Scientist: How does a small helical binder grip a surface where exposed tryptophan and leucine lie among charged side chains? It has to cover the greasy groups while leaving the polar ones with partners or water. The target is a RusA family crossover junction endodeoxyribonuclease from Micrococcaceae.

Target sequence: MIKFFVSGNPAPQGSKNTSAQKRKGVYTGKVNVYESSKALKPWRELVTWHARRHKQATPLDGPLVLTVEFFLLKPATTKYPEYPIGTPDTDKLLRAIGDALTQAGLVADDARFVDVHASKRWAIDRPGARIQIGEIGEGP

Starting binder: DEDDMDDAALRQLFRLMAESAREFIREDPNVEEILEMARERFPSNNPRYRRRYRRMERVIRRLARQ

A model of the two together, with the target as the first chain:
Amino acid sequence: MIKFFVSGNPAPQGSKNTSAQKRKGVYTGKVNVYESSKALKPWRELVTWHARRHKQATPLDGPLVLTVEFFLLKPATTKYPEYPIGTPDTDKLLRAIGDALTQAGLVADDARFVDVHASKRWAIDRPGARIQIGEIGEGP
Amino acid sequence: DEDDMDDAALRQLFRLMAESAREFIREDPNVEEILEMARERFPSNNPRYRRRYRRMERVIRRLARQ
Repeated sequence: MIKFFVSGNPAPQGSKNTSAQKRKGVYTGKVNVYESSKALKPWRELVTWHARRHKQATPLDGPLVLTVEFFLLKPATTKYPEYPIGTPDTDKLLRAIGDALTQAGLVADDARFVDVHASKRWAIDRPGARIQIGEIGEGP
Repeated sequence: DEDDMDDAALRQLFRLMAESAREFIREDPNVEEILEMARERFPSNNPRYRRRYRRMERVIRRLARQ
């Protein structure tokens, strides 16, 4: 069982975008909407750095269970004071974690995760992500 | 990918890495391993990283002496 916490502001990883093509001097604007991607790279690099501390002699390659708990910074004026039911989407937050774990060399491939459990909550103390990786059958 | 980060994002990343180092040192005070991990990702021969890396290095080495 590998378990660690990354302090920071979790950022979502959306689908890859291409620049909007100009068509006769008109911008559609649709493809350039993922401004949140500016926060993604530093967050993903931080997760990678934390994960590298847990790297084994070879990447974990067996059937794996991933559990990630996201703790999001609560805006003072949020409409949703109990649970963070707005953006960012939990699945997009999770995608950044999976990529970071592979980039760190901790896991061989995201495909090795046969069970994935993810949640998001407002942070009580500090924002970040609690990450747990185990082999199938190891338990929580 | 790290080459796509702007200066503000890099500043935030190195600050957070330095903050995390307190936990790393508490668990395993192997300073040279921590610094090696950082150099592998952010080589000091890239001038965008050099000053921030050296600042982080000073923090980590100070924590290890305590």

Colleague: The structures and the changes in binding are all predictions, with nothing measured. Each trial edits the template, meaning the best binder so far.

Scientist: What does D1W/L13M do?

Colleague: Predicted binding is weaker. Leu13, in the binder's first helix, rests against target Pro42, Glu45 and Leu46, whereas methionine misses Leu46. The new Trp1 reaches target Glu45, but binder Asp4 loses its salt bridge to target Lys41. Either edit could be responsible.

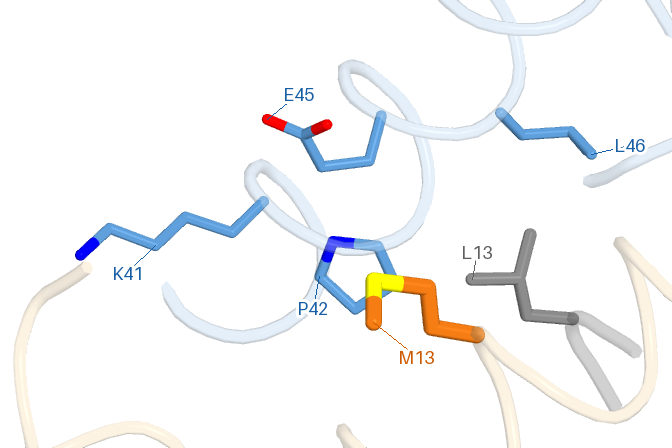
L13M beside target Pro42, Glu45 and Leu46, with the old side chain gray, the new one orange and target residues blue. Dashes in these pictures mark polar contacts in a single prediction; a bond that most other predictions lack is treated as absent in the text.

Scientist: And reversing a charge in the binder's opening loop, with D4R?

Colleague: It scores level with the template. Arginine gives up the salt bridge and only grazes target Lys41, which suggests that this pairing is dispensable.

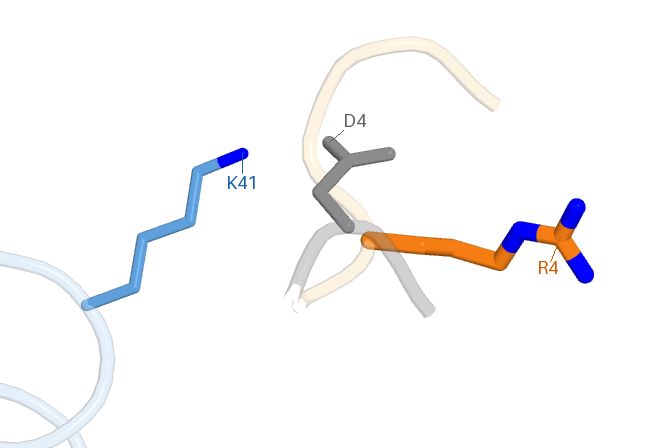
D4R beside target Lys41.

Scientist: How does E23M/F24K/R41E fare?

Colleague: Predicted binding is far weaker, and no reliable bound arrangement emerges. In the template, binder Glu23 pairs with target Arg126, binder Arg41 pairs with target Glu45, and binder Phe24 covers target Trp49, His50 and Arg53. The edits could put like charges together and strip away nonpolar cover, but their effects cannot be separated.

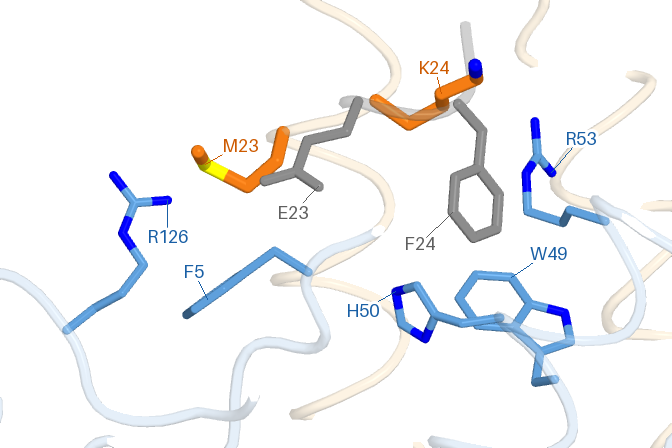
F24K and E23M with target Trp49, His50, Arg53 and Arg126.

Scientist: What about R41F/R52E/R65A?

Colleague: Predicted binding is about the same. In the binder's second helix, Phe41 trades the salt bridge for packing against target Glu45, Thr48, Trp49 and Arg52, perhaps an even exchange. The other edits lie in the third helix and make no lasting target contact.

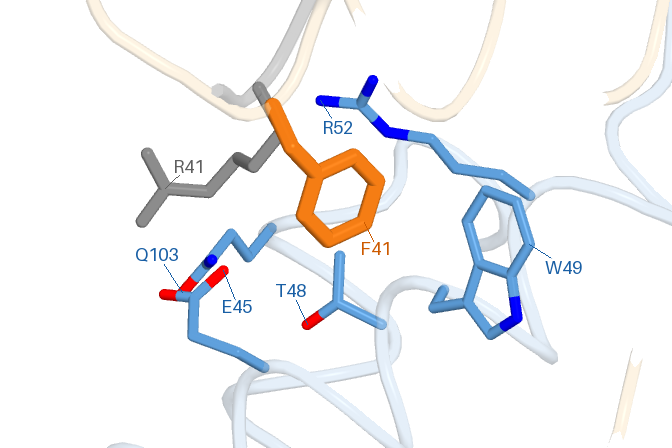
R41F with target Glu45, Thr48, Trp49 and Arg52.

Scientist: And R41Q alone?

Colleague: It scores above the template and replaces it. Binder Gln41 hydrogen-bonds to both the backbone and side chain of target Glu45 while lying against Thr48 and Trp49. An amide can donate and accept hydrogen bonds, and it seems to fit this target helix better than the longer, charged arginine. The gain comes even though binder Asp4 loses its salt bridge.

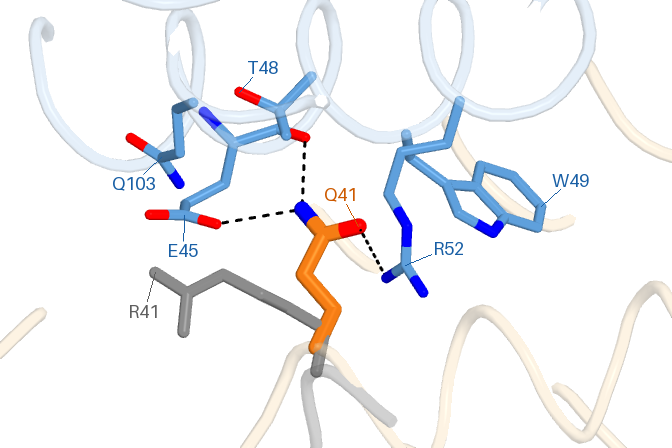
R41Q with target Glu45, Thr48, Trp49 and Arg52.

Scientist: What follows from E2A/E23K?

Colleague: There is no real change in predicted binding. Binder Glu2 only brushes target Lys41, so alanine has little to lose. Binder Lys23 puts a positive charge near target Arg126 in place of a salt bridge, and water may screen the repulsion.

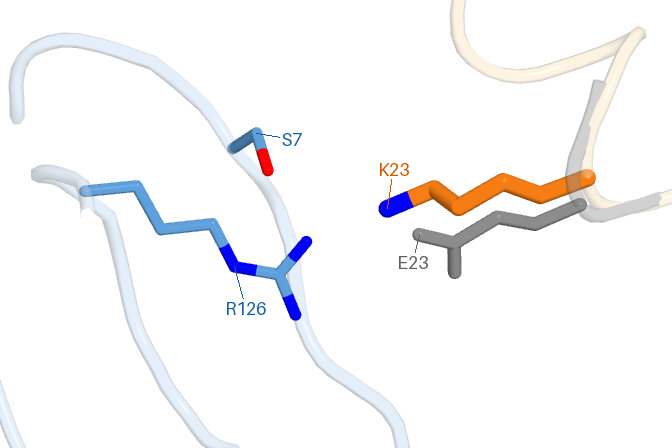
E23K near target Ser7 and Arg126.

Scientist: Does lengthening a loop side chain with D28E matter?

Colleague: It scores alongside the template. Either acid only skims target Arg53.

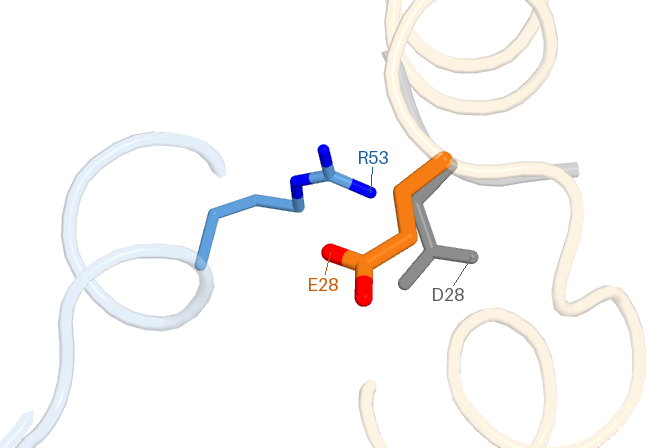
D28E beside target Arg53.

Scientist: What of A8R/E33Q/V59A, spread across the binder's helices?

Colleague: Predicted binding holds steady, and none of these positions consistently touches the target before or after. Binder Ser20 switches its hydrogen bond from target His50 to Trp49, as it does in several other level trials.

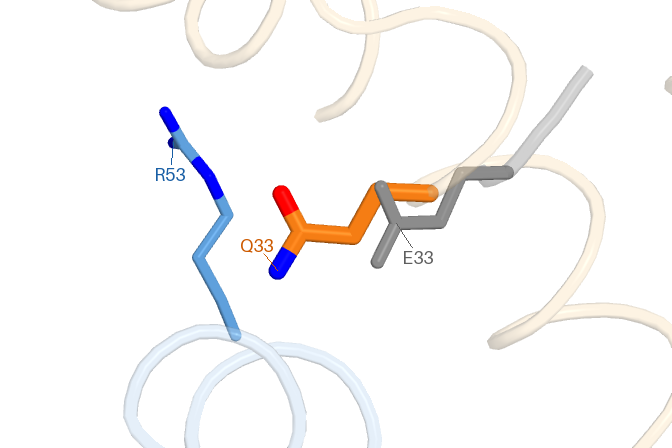
E33Q near target Arg53.

Scientist: How about D4E/M17A?

Colleague: The design scores about even. Binder position 4 has no stable partner with either acid. In the first helix, Ala17 still touches target Trp49, as methionine does, and adds a backbone hydrogen bond to it. With other contacts shifting too, a long side chain appears unnecessary here.

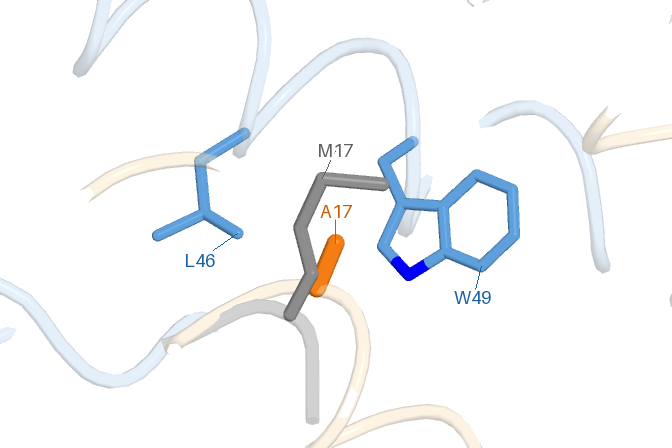
M17A with target Leu46 and Trp49.

Scientist: And D1A/D4E/M17F?

Colleague: That scores far below the template, and the binder cannot be placed with confidence. The edited loop residues have no steady contacts to lose, and D4E is tolerated in the preceding trial. A rigid ring at binder position 17 may crowd target Trp49, though that edit is not isolated.

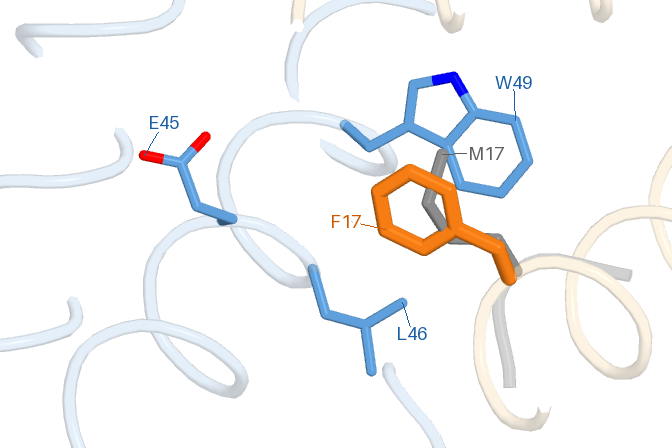
M17F with target Glu45, Leu46 and Trp49.

Scientist: What happens with Q12E/V31P/A38S?

Colleague: Predicted binding is stronger, so all three edits enter the template. In the binder's second helix, Ala38 simply rests against target Trp49, whereas serine hydrogen-bonds to it. Binder Gln41 also gains a bond to that tryptophan's backbone. Neither Glu12 nor Pro31 of the binder keeps a target contact. A small hydroxyl partnering the indole NH is a plausible explanation, but the credit belongs to the group.

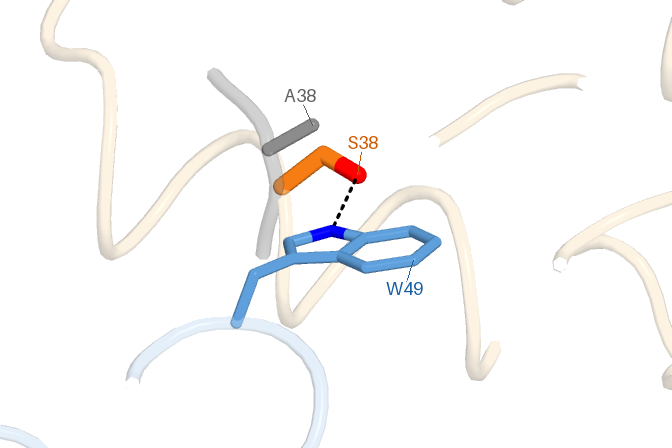
A38S beside target Trp49.

Scientist: Where does L13K/F24D/E40Y land?

Colleague: Far below the template, with no trustworthy model of the complex. Charges replace binder Leu13, which covers target Glu45 and Leu46, and binder Phe24, which covers target Trp49, His50 and Arg53. Burying those charges would probably be costly. Tyrosine also cannot keep binder Glu40's salt bridge to target Arg52.

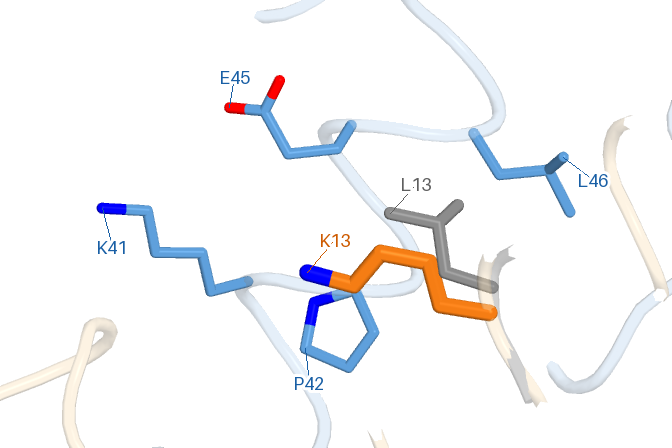
L13K, with the variant laid onto the earlier design's pose, near target Pro42, Glu45 and Leu46.

Scientist: What does S20T/F24L/F42W give?

Colleague: Much weaker predicted binding. Binder Thr20 preserves the hydrogen bond to target His50, and binder Trp42 settles against target Glu45. Binder Leu24, however, reaches only target Arg53, leaving Trp49 and His50, and binder Gln41 loses its bond to target Arg52. The missing aromatic cover is a reasonable suspect.

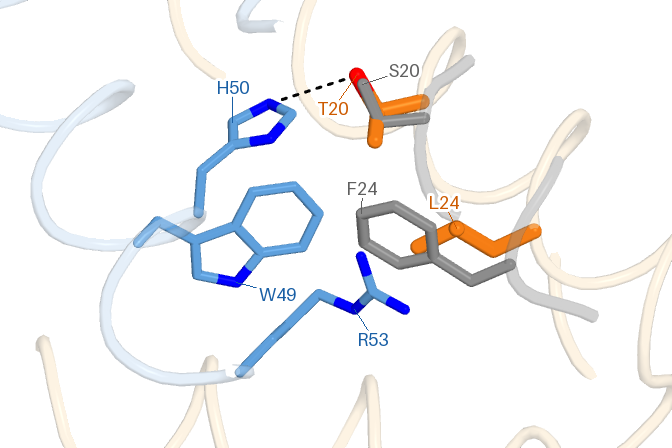
S20T and F24L with target Trp49, His50 and Arg53.

Scientist: And Q41M by itself?

Colleague: It scores below the template. Methionine lies against target Glu45, Thr48, Trp49 and Arg52, but lacks glutamine's hydrogen bonds to the Glu45 and Trp49 backbones and the Glu45 and Arg52 side chains. Since the two residues are similar in size, this points to the amide's polar bonds as its advantage.

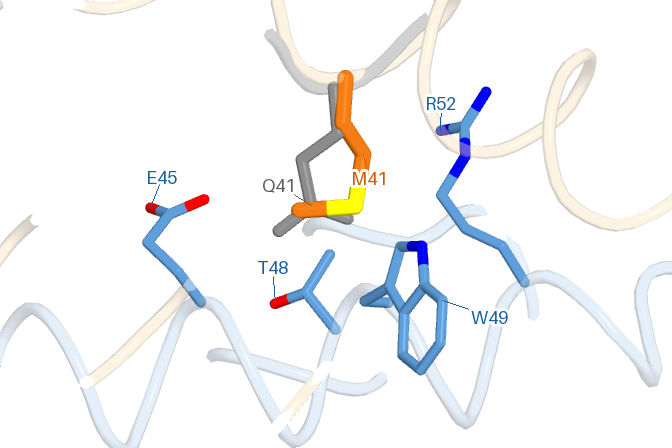
Q41M with target Glu45, Thr48, Trp49 and Arg52.

Scientist: How does D4E/A9G/L16N compare?

Colleague: Predicted binding is essentially unchanged. In the binder's first helix, Gly9 nearly loses touch with target Pro42, and Asn16 keeps target Leu46 but lets go of Gly8. A new hydrogen bond from binder Glu12 to target Asn9 may compensate.

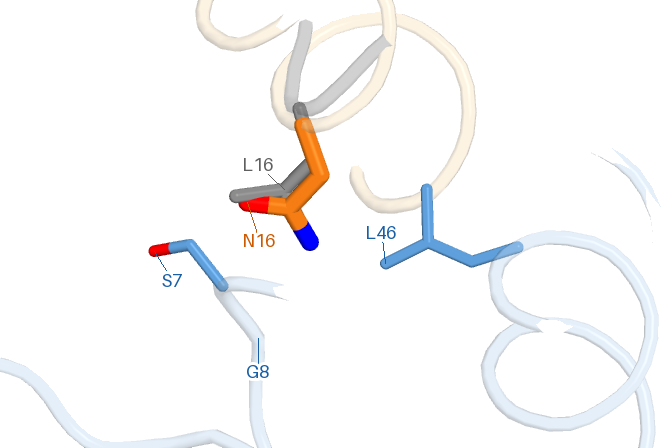
L16N with target Ser7, Gly8 and Leu46.

Scientist: What about D28E/E33Q together?

Colleague: The pair scores above the template and is carried forward. Binder position 28 has no steady contact, and position 33 only grazes target Arg53, before and after. The contacts do not explain the gain, and each edit also appears in a level trial on an earlier template.

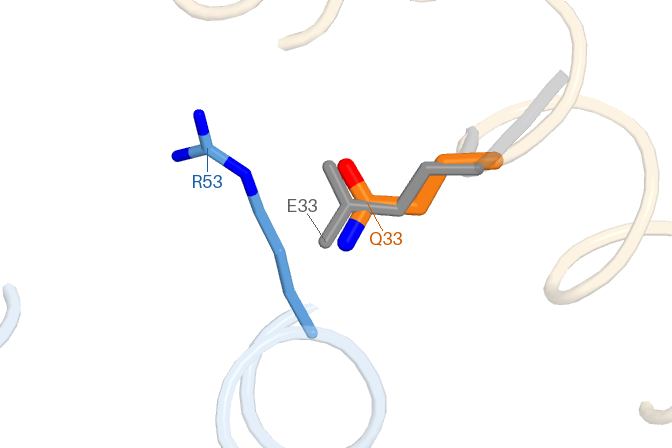
E33Q beside target Arg53.

Scientist: And D6L/F24W?

Colleague: Predicted binding is far weaker. Binder Trp24 still meets target Trp49, His50 and Arg53, while binder Leu6 gives up a glancing contact with target Lys38. Elsewhere, binder Met5 leaves target Lys41 and Pro42, and binder Gln41 loses a hydrogen bond to target Glu45. The larger ring may shift the binder, or the loop edit may disturb its neighbors.

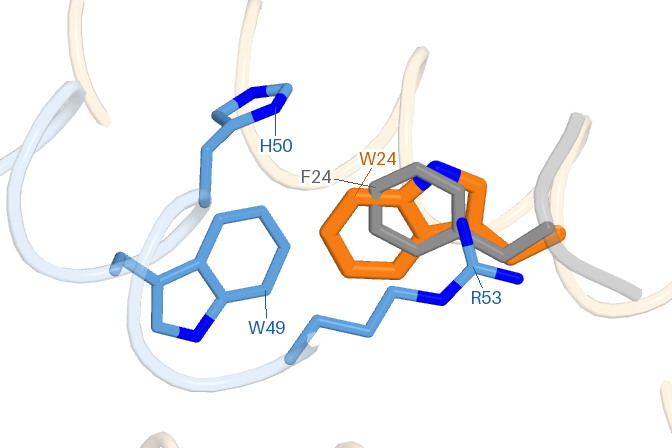
F24W with target Trp49, His50 and Arg53.

Scientist: Which design comes out best overall?

Colleague: The one carrying Q12E/D28E/V31P/E33Q/A38S/R41Q. It scores far above the start, with a confidently predicted interface.

Final binder: DEDDMDDAALRELFRLMAESAREFIREEPNPEQILEMSREQFPSNNPRYRRRYRRMERVIRRLARQ

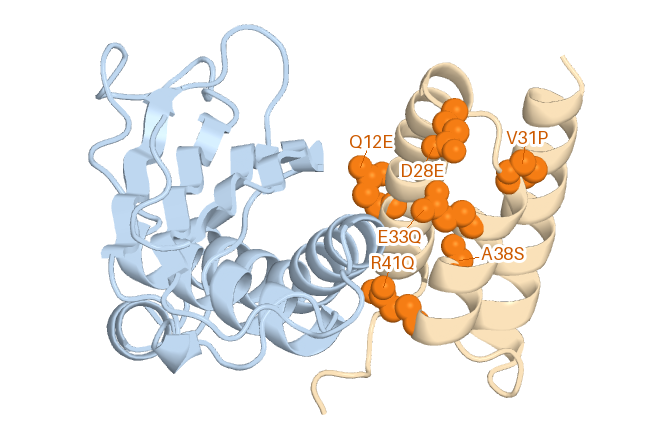
The final complex, with the target pale blue, the binder pale orange and side chains that differ from the start as orange spheres.

Scientist: So what does this target want from a binder?

Colleague: The predictions favor surrounding target Trp49 with close packing and well-placed hydrogen bonds. The clearest preference is for glutamine at binder position 41, bonding to the target helix's backbone and side chains. A small hydroxyl at binder position 38 and phenylalanine at 24 also look favorable, though that evidence comes from combined edits. Binder Leu13, Met17, Ile34 and Met37 supply nonpolar cover, and Ser20 bonds to target His50.

Binder Glu27 and Glu40 pair with target Arg53 and Arg52, but not every salt bridge matters, since charge reversals at binder positions 4 and 23 are tolerated. The predictions argue against swapping the binder's amide at 41 for a nonpolar chain and, less certainly, against a bulky ring at 17, a charge at 13, or a charged, smaller or larger residue at 24.